# Reading a Helical Interface: A Minibinder on a KTSC Domain

The surface in this case study is a mixed one. Part of it is a loop offering small and greasy side chains, and beside it lie helices rich in tyrosine and arginine. A binder covering it must therefore satisfy aromatic rings, positive charge and a little exposed backbone at once. The target is a KTSC domain-containing protein, and the binder is a 92-residue helical minibinder. The structures are computed models, and each verdict on binding is likewise a calculation, drawn from how a structure prediction model judged the interface; nothing here was measured.

Target sequence: MDRIRIKSNDLKSVGYDESMQTLEIEFHHGGVYQYFGVPKKIYDGLMKSVLSHGQYHTRYIKNRYRHEKSL

Starting binder sequence: QLKFLKKLITDKDMEEFFDILINFGDDPNFDYKELVDDFIDNVIKKHGPEGKGISKKERKKIKRFFYENIIPEFKKNPDKEYLLKVWRKLRQ

This is the structural model for those sequences.
């Protein structure tokens, strides 16, 4: 999955596959995680939010969607 | 002053704030205070004057304004266009 590098203290890059509803996040600490069943509106919120990317992830993604470490 | 702090908040900031409310705010466990606190702190960090801080008292005032005037309107009518209209009136 292709990812976009972002300016964030915690998140290094973010990718999204709408057909699979899969969000992929690379962290600066070295992990890559996939989040499943994520609607596009949530990915759009992460990328466009007034909150920091890390806050949005922690508040609205991390504990709402099933995820797996992929790397 | 409350009026100055309202001016720091752009229409784009408010759209993004309302998007979060609409996406998540119907959850009975949703923490509205946490969202308001995060939103105001991020807006001040993003748009606030450098070299001159905004006091804790002023931050508390604008946070309370949002919690008392914006959150009830969301609970009454969770519609983005309505809420933006409410904000534009309250901003003046």
């Amino acid at each position: 999955m292709d990812r976009i590098r972002i300016k964030s203290n915690d998140l290094k890059s973010v990718g999204y596959d709408e057909s699979m509803q899969t969000l992929e996040i690379e962290f600066h600490h070295g992990g890559v995680y996939q989040y499943f069943g994520v609607p596009k509106k949530i990915y759009d919120g992460l990328m466009k939010s007034v909150l920091s990317h890390g806050q949005y992830h922690t508040r609205y993604i991390k504990n709402r969607y099933r995820h797996e470490k992929s790397l | 002053q409350l009026k100055f702090l309202k001016k720091l908040i752009t229409d784009k900031d408010m759209e993004e704030f309302f998007d979060i409310l609409i996406n998540f705010g119907d959850d009975p466990n949703f923490d509205y205070k946490e969202l308001v606190d995060d939103f105001i702190d991020n807006v001040i960090k993003k748009h606030g004057p450098e070299g001159k801080g905004i006091s804790k008292k002023e931050r508390k005032k604008i946070k309370r304004f949002f919690y008392e005037n914006i959150i009830p309107e969301f609970k009454k009518n969770p519609d983005k266009e309505y809420l933006l209209k409410v904000w534009r009136k309250l901003r003046q």

On the target, the loop residues were Ser49, Val50 and Leu51, and the helical ones were Lys41, Ile42, Gln55, Tyr56, Arg59, Tyr60 and Arg64. The binder met them mostly with helices 2 and 3. In helix 2, Glu16 and Asp13 faced the loop, Ile20 sat against Leu51, Tyr56 and Tyr60, and Asn23 and Phe24 lay towards Ile42. In the loop that follows, Asp27 paired with Arg64 and Phe30 touched Tyr60. In helix 3, Glu34 and Asp38 formed salt bridges with Arg59, Phe39 met Val50, and Asn42 reached Leu51 and Gln55. Each candidate below was built on the best design so far, which at first was this starting design.

## 1. Glu16Asp

The first candidate carried one mutation in helix 2 of the binder, Glu16Asp. In the event of Glu16Asp, affinity for the target will probably stay put. The starting design was kept.

Glu16 had touched the target's Lys48, Ser49 and Val50, and its side chain had hydrogen-bonded to the backbone of Val50. Asp16 kept only Ser49. Aspartate has the same charge on a shorter side chain, which probably explains the lost reach. The prediction put little price on those contacts.

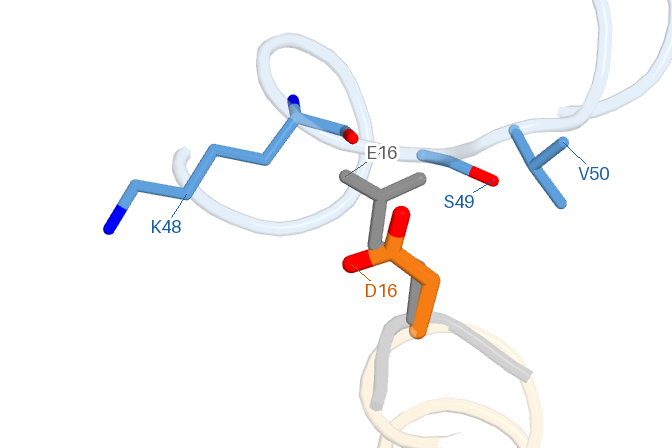
Close-up of Glu16Asp, with the old side chain in gray, the new one in orange and the target's Lys48, Ser49 and Val50 in blue. These views use one predicted model apiece and draw its polar contacts as dashes; the text follows the consensus of the predictions, so the two can differ.

## 2. Phe24Met with Asn42Met

This candidate paired Phe24Met in helix 2 with Asn42Met in helix 3. Following the two mutations, the binder–target complex showed far poorer predicted binding, and the best design so far was unchanged.

Phe24 had lain against the target's Ile42, Tyr56, Tyr60 and Arg64, while Asn42 had touched Leu51 and hydrogen-bonded to Gln55. The model could not place the new complex with confidence, so there were no new contacts to read. Methionine is neither aromatic nor able to replace asparagine's hydrogen bond well, so either loss may have contributed; the pair cannot be separated.

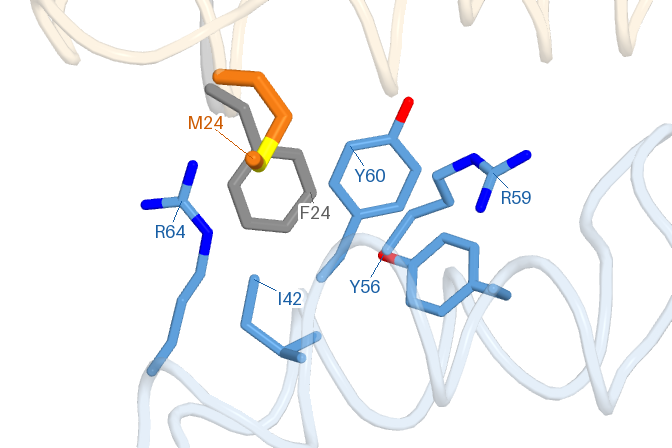
Close-up of Phe24Met, laid onto the earlier design's pose, with the target's Ile42, Tyr56, Arg59, Tyr60 and Arg64.

## 3. Phe24Trp with Phe30Ile

Here Phe24Trp came with Phe30Ile, the latter in the loop after helix 2. If you make both mutations in this binder, predicted binding to the target goes down sharply. The starting design stayed in place.

Phe30 had rested on the target's Tyr60, close to where Phe24 also made contact. Tryptophan is aromatic but larger than phenylalanine, and isoleucine is not aromatic at all. A poor fit at either position is a reasonable inference, but the pose was too uncertain to show which mattered.

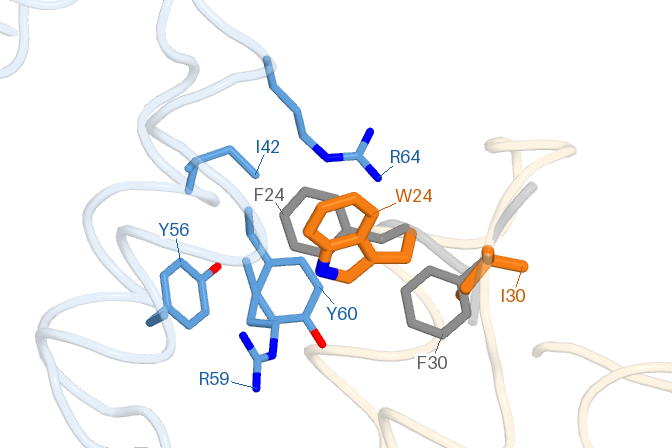
Close-up of Phe24Trp and Phe30Ile, laid onto the earlier design's pose, with the target's Ile42, Tyr56, Arg59, Tyr60 and Arg64.

## 4. Phe24Asp with Glu34Gln

The next candidate combined Phe24Asp in helix 2 with Glu34Gln in helix 3. With these mutations, the predicted hold of the binder on the target loosened greatly, and neither was carried forward.

Glu34 had both touched the target's Arg59 and formed a salt bridge with it. Glutamine is close in size but uncharged, so it could not keep that salt bridge. Aspartate, meanwhile, put a charge where a greasy ring had met Ile42 and two tyrosines. Both changes look costly on paper, though without a reliable pose their shares remain unknown.

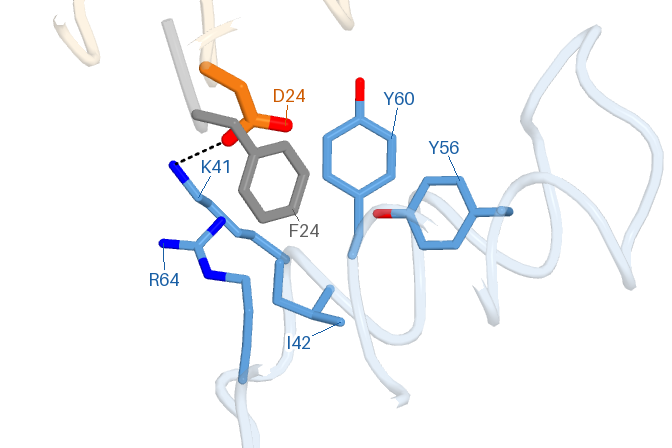
Close-up of Phe24Asp, with the target's Lys41, Ile42, Tyr56, Tyr60 and Arg64.

## 5. Phe24His

This candidate tested position 24 alone, with Phe24His. With the mutation applied, binding to the target is presumably much reduced. The starting design remained the best design so far.

No partner mutation clouds this case: in the starting design, replacing Phe24 with histidine was enough for a large predicted loss. Histidine has a ring, but a smaller and more polar one, so it probably suited the contacts with Ile42, Tyr56, Tyr60 and Arg64 less well. The model gave no dependable new pose to confirm that.

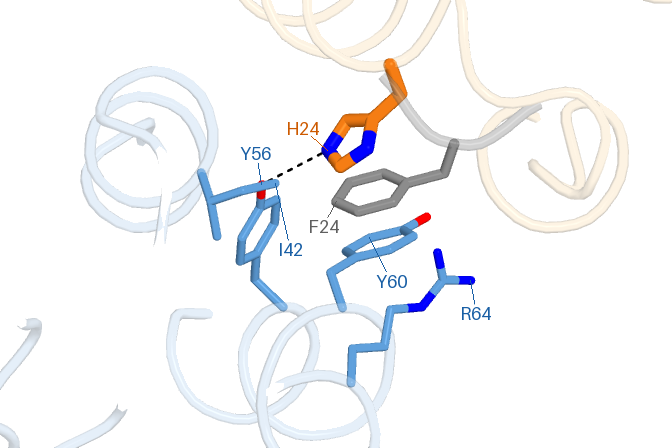
Close-up of Phe24His, with the target's Ile42, Tyr56, Tyr60 and Arg64.

## 6. Phe30Tyr with Glu34Asp and Asp38Glu

Three mutations came together here: Phe30Tyr in the loop, and Glu34Asp and Asp38Glu in helix 3. Looking at the trio, the computed binding verdict was strongly unfavorable, and the best design so far did not change.

Glu34 and Asp38 had both held the target's Arg59 through salt bridges. The swaps kept both negative charges but shortened one side chain and lengthened the other. Perhaps the spacing around Arg59 matters as well as the charge. Phe30Tyr also added a polar group beside Tyr60, and the uncertain pose leaves all three under suspicion.

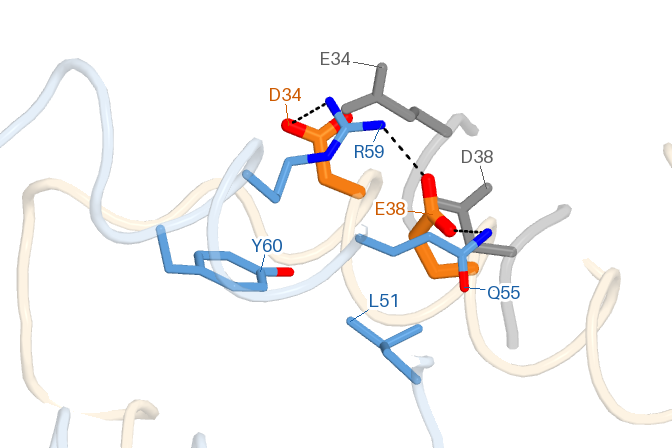
Close-up of Asp38Glu and Glu34Asp, with the target's Leu51, Gln55, Arg59 and Tyr60.

## 7. Phe24Thr with Glu34Gly

This candidate carried Phe24Thr and Glu34Gly. In the event of both mutations, affinity for the target will probably decrease by a wide margin. The starting design was retained.

Both substitutions removed much of a side chain. Threonine is far smaller than phenylalanine, and glycine has no side chain with which to meet Arg59. Lost contact on both helices is the likely reason, but the complex was not confidently modelled and the two effects cannot be told apart.

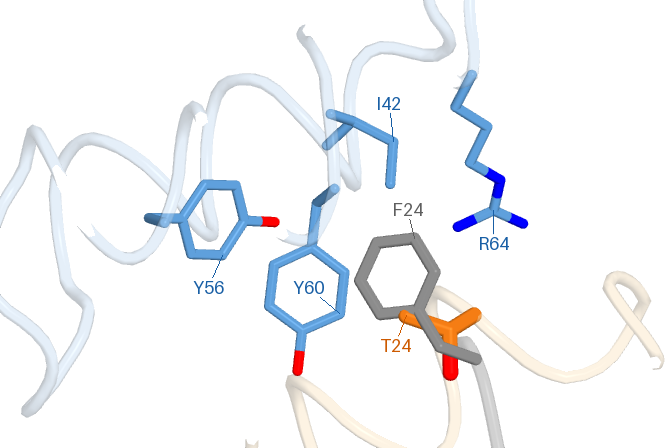
Close-up of Phe24Thr, with the target's Ile42, Tyr56, Tyr60 and Arg64.

## 8. Phe24Trp with Glu34Asp

Tryptophan returned at position 24, now beside Glu34Asp. Following these mutations, the binder–target complex showed severely impaired predicted binding, and the starting design was kept.

Phe30 was intact this time, so its replacement was not needed for a candidate with Trp24 to fail in the model. Even so, Trp24 was still not tested alone. Its extra bulk may have been hard to fit, or the shorter Asp34 may have met Arg59 less well; no trustworthy pose settled the matter.

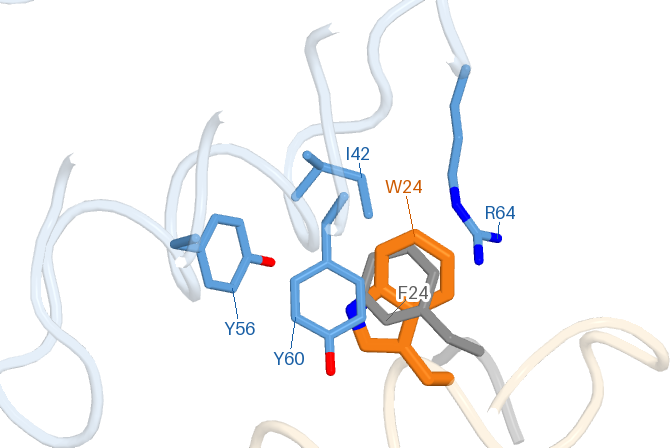
Close-up of Phe24Trp, with the target's Ile42, Tyr56, Tyr60 and Arg64.

## 9. Asp13Asn with Asn42Leu

The mutations here were Asp13Asn, near the start of helix 2, and Asn42Leu in helix 3. If you make both in this binder, predicted binding to the target drops a long way. Neither was carried forward.

Asp13 had touched the target's Val50, and asparagine removed its charge. Leucine could still have offered Leu51 a greasy surface, but it could not hydrogen-bond to Gln55 as Asn42 had. That loss is one plausible cause. The model's uncertainty about the pose prevents a firmer reading.

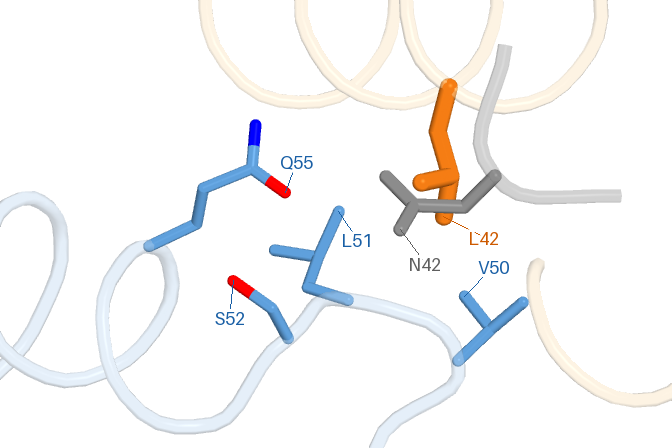
Close-up of Asn42Leu, with the target's Val50, Leu51, Ser52 and Gln55.

## 10. Glu16Ser

Position 16 came up again, alone, as Glu16Ser. With this mutation, the predicted hold of the binder on the target tightened greatly. Ser16 was carried forward, making this candidate the best design so far.

Ser16 gave up Glu16's contact with Lys48 but kept Ser49, Val50 and the side-chain hydrogen bond to the backbone of Val50. A small, uncharged, polar residue apparently suited this loop. The contacts do not explain why the gain was so large, since they were slightly fewer than before.

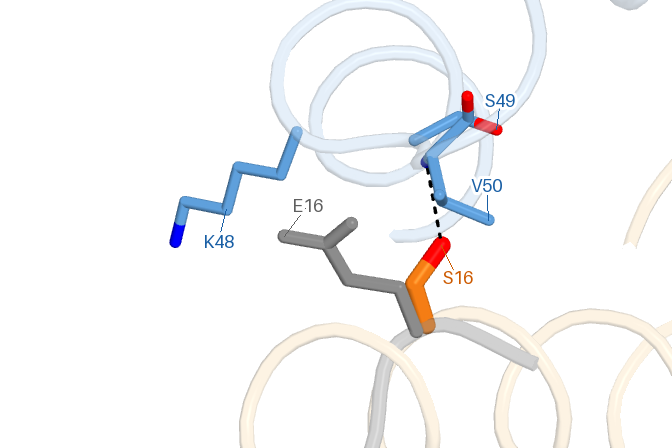
Close-up of Glu16Ser, with the target's Lys48, Ser49 and Val50.

## 11. Asn23Asp with Phe24Asn and Asp27Tyr

Three neighboring mutations were made on the Ser16 design: Asn23Asp and Phe24Asn in helix 2, and Asp27Tyr in the loop. With all three applied, binding to the target is presumably enhanced. They were carried forward together as the new best design so far.

Asp23 kept Lys41 but lost Ile42. Phe24 had touched Ile42, Tyr60 and Arg64; Asn24 kept Tyr60 and hydrogen-bonded to Tyr56 and Arg64. Tyr27 rested on Arg64, replacing Asp27's salt bridge. The likely theme is a shift from greasy contact to polar contact, but the credit belongs to the set. Some contacts elsewhere were lost, including Asp13 with Val50.

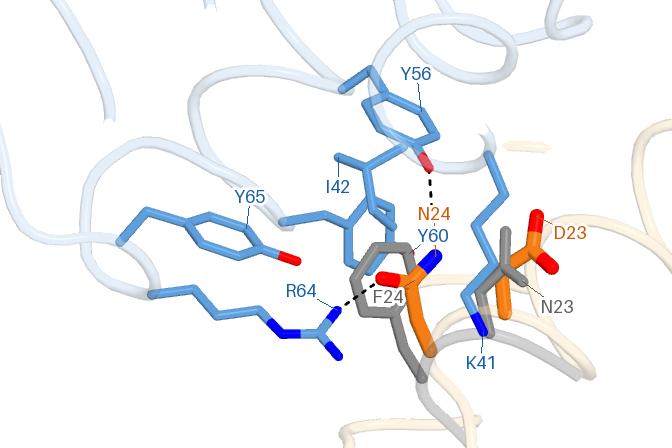
Close-up of Phe24Asn and Asn23Asp, with the target's Lys41, Ile42, Tyr56, Tyr60, Arg64 and Tyr65.

## 12. Asn24Val with Glu34Asp and Asp38Glu

This candidate joined Asn24Val to Glu34Asp and Asp38Glu. Looking at the three, the computed binding verdict was strongly unfavorable, and the best design so far kept Asn24, Glu34 and Asp38.

Valine cannot form the side-chain hydrogen bonds that Asn24 had made to Tyr56 and Arg64. The helix 3 pair had also appeared, with Phe30Tyr, in an earlier candidate that fared just as badly. Either site could be responsible, and the model offered no confident pose for comparison.

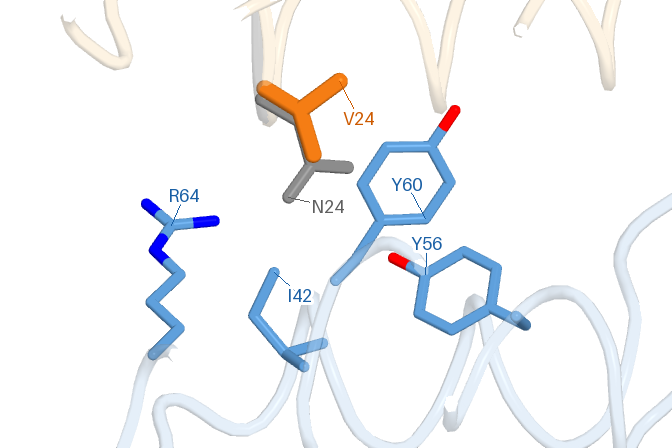
Close-up of Asn24Val, laid onto the earlier design's pose, with the target's Ile42, Tyr56, Tyr60 and Arg64.

## 13. Ile20Leu

A single mutation in helix 2 followed, Ile20Leu. In the event of Ile20Leu, affinity for the target will probably decrease greatly. Ile20 was retained.

Ile20 had met the target's Ser49, Leu51 and Tyr60. Leu20 kept the first two but exchanged Tyr60 for Tyr56, and nearby Asn24 lost its hydrogen bond to Tyr56. The two residues are equally greasy and equal in size, so the difference probably lies in their shape.

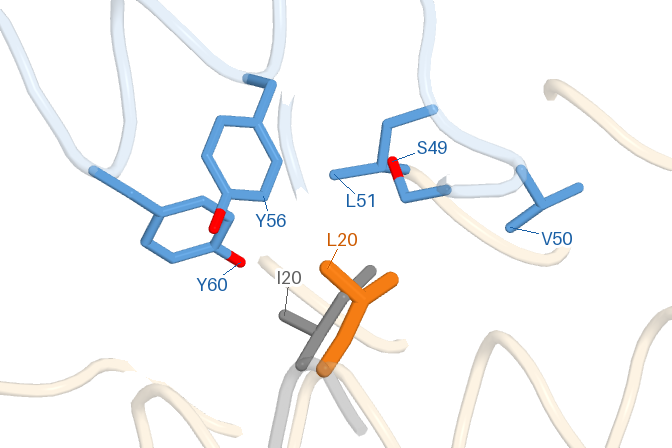
Close-up of Ile20Leu, with the target's Ser49, Val50, Leu51, Tyr56 and Tyr60.

## 14. Ser16Ile

Position 16 was tested once more, with Ser16Ile alone. Following this mutation, the binder–target complex showed far weaker predicted binding, so Ser16 stayed.

Ser16 had touched Val50 and hydrogen-bonded to its backbone. Isoleucine is bulky, and its side chain cannot hydrogen-bond. The missing bond cannot be the whole story, because Asp16 had lost it in the starting design at no predicted cost. Bulk without polarity is the better inference, though the new pose was unclear.

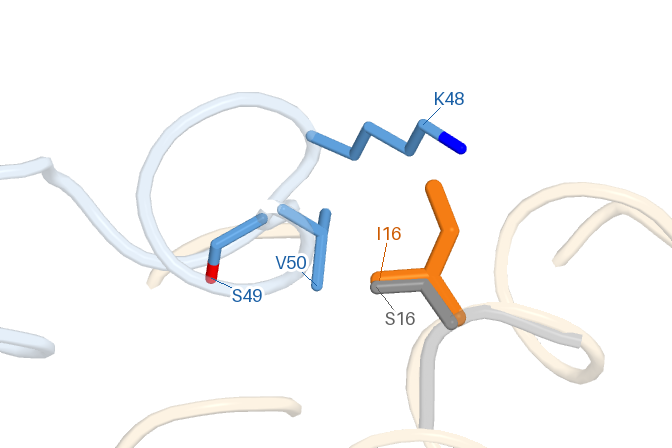
Close-up of Ser16Ile, with the target's Lys48, Ser49 and Val50.

## 15. Asp23Lys with Phe39Tyr and Asn42Ser

This candidate carried Asp23Lys in helix 2, with Phe39Tyr and Asn42Ser in helix 3. If you make these mutations in this binder, predicted binding to the target falls steeply. None was carried forward.

Asp23 had sat against the target's Lys41, so lysine set two positive charges near each other, a likely source of repulsion. Phe39 had touched Val50, and Asn42 had met Leu51 and Gln55; those changes may have hurt too. Without a secure pose, the blame cannot be divided.

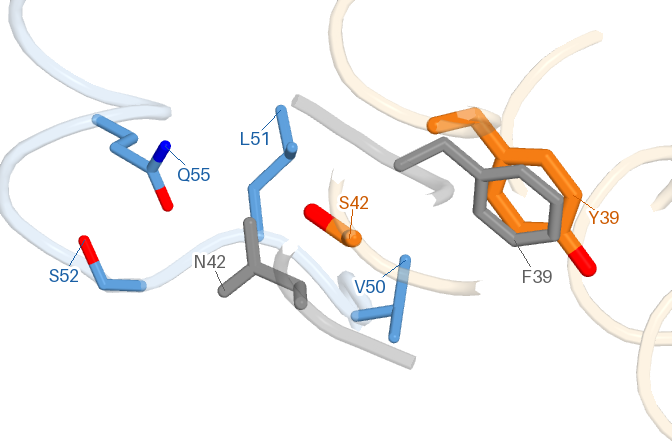
Close-up of Asn42Ser and Phe39Tyr, with the target's Val50, Leu51, Ser52 and Gln55.

## 16. Asp13Gly with Leu35Phe

The mutations were Asp13Gly in helix 2 and Leu35Phe in helix 3. With both, the predicted hold of the binder on the target loosened greatly, and the best design so far was unchanged.

Both positions had been only marginal: Asp13 grazed Val50, and Leu35 made slight contact with Leu51 and Tyr60. Gly13 lost its contact, and Phe35 kept only a slight one with Tyr60. Such small changes do not account for so large a loss. Glycine makes helices more flexible, which may have played a part.

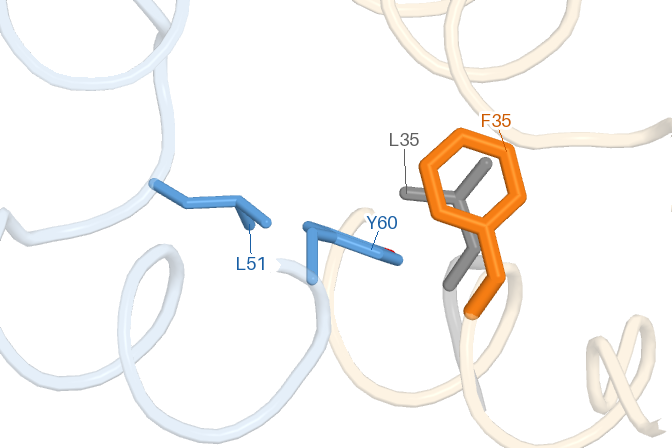
Close-up of Leu35Phe, with the target's Leu51 and Tyr60.

## 17. Gln1Met with Asn42Ala

Here Gln1Met, at the binder's loose front end, accompanied Asn42Ala in helix 3. With both applied, binding to the target is presumably enhanced. The pair was carried forward as the new best design so far.

Residue 1 had no lasting contact with the target before or after. Ala42 lost the hydrogen bond to Gln55 but touched both Val50 and Leu51, while Asp38 gained contact and a hydrogen bond with Gln55. Perhaps the small alanine let Asp38 take over that role. The contacts point towards position 42, but the mutations were never separated.

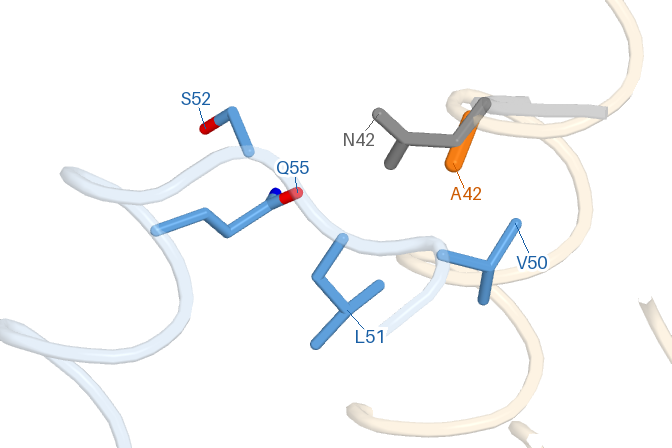
Close-up of Asn42Ala, with the target's Val50, Leu51, Ser52 and Gln55.

## 18. Asp13Glu with Asn29Asp and Gln92Asn

Three scattered mutations formed this candidate: Asp13Glu in helix 2, Asn29Asp in the loop and Gln92Asn at the far end. Looking at the set, the computed binding verdict was unfavorable, and none was kept.

On contacts alone this is surprising. Glu13 settled more firmly against Val50, and Asp29 gained a salt bridge with Arg64. Ala42 did lose Val50, while residue 92 touched nothing throughout. The contacts do not explain the result: an added salt bridge is no guarantee of a better prediction.

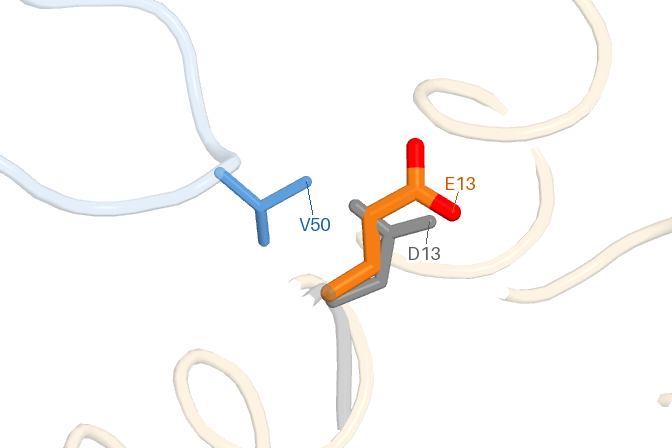
Close-up of Asp13Glu, with the target's Val50.

## 19. Lys61Glu

The last candidate had one mutation in helix 4, Lys61Glu. In the event of Lys61Glu, affinity for the target will probably stay put. The best design so far was kept.

The side chain went from positive to negative, yet neither version had a stable contact with the target. That distance is the probable reason for the neutral verdict.

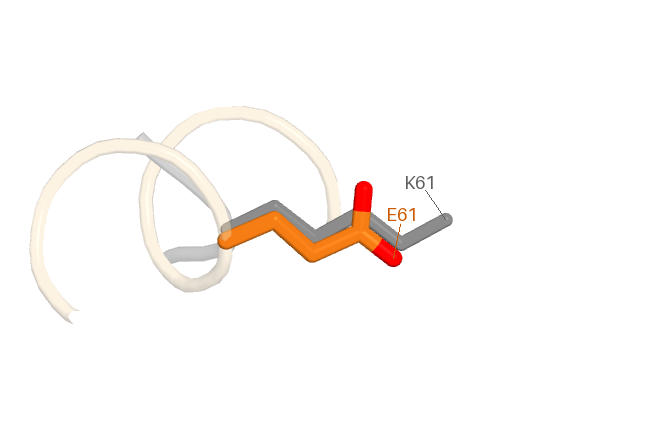
Close-up of Lys61Glu, with no target residue near enough to be drawn.

## The final design

The best design overall was the one reached with Gln1Met and Asn42Ala, which also carried Glu16Ser, Asn23Asp, Phe24Asn and Asp27Tyr. Its predicted binding was far better than that of the starting design, and its modelled interface was confident.

Final binder sequence: MLKFLKKLITDKDMESFFDILIDNGDYPNFDYKELVDDFIDAVIKKHGPEGKGISKKERKKIKRFFYENIIPEFKKNPDKEYLLKVWRKLRQ

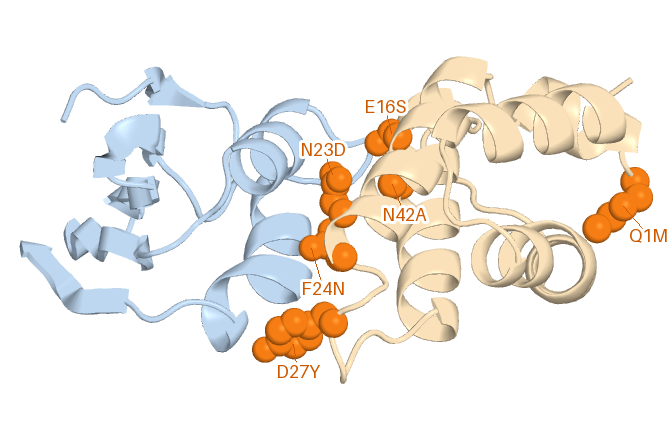
The whole final complex, with the target in pale blue, the binder in pale orange and the side chains that differ from the start as orange spheres.

## What this target wants from a binder

The predictions favor a small polar residue at position 16, facing the Ser49–Val50 loop. Serine was best there, the acidic residues were acceptable, and bulky, greasy isoleucine was heavily penalized. Position 20 favors isoleucine specifically, against Leu51 and Tyr60; even leucine was costly.

Position 24, facing Tyr56, Tyr60 and Arg64, depends on its surroundings. Phenylalanine served the starting design, and histidine alone was a poor replacement. Asparagine did well alongside Asp23 and Tyr27, a set that placed an acid by Lys41 and an aromatic ring by Arg64. Whether asparagine would succeed without them is untested.

In helix 3, the favored designs all kept Glu34 and Asp38 on Arg59. Every candidate that altered either one fared far worse, but always with other mutations present, so caution rather than certainty is the lesson. The same holds for Phe30 by Tyr60 and Phe39 by Val50. At position 42, small alanine accompanied a gain, while methionine, leucine and serine appeared only in failing combinations.

What the predictions advise against is bulk or grease at position 16, and casual resizing of the acids around Arg59. They also warn against judging a mutation by its contacts alone: Glu16Ser gained much with slightly fewer, and Asp13Glu with its partners lost ground despite a new salt bridge.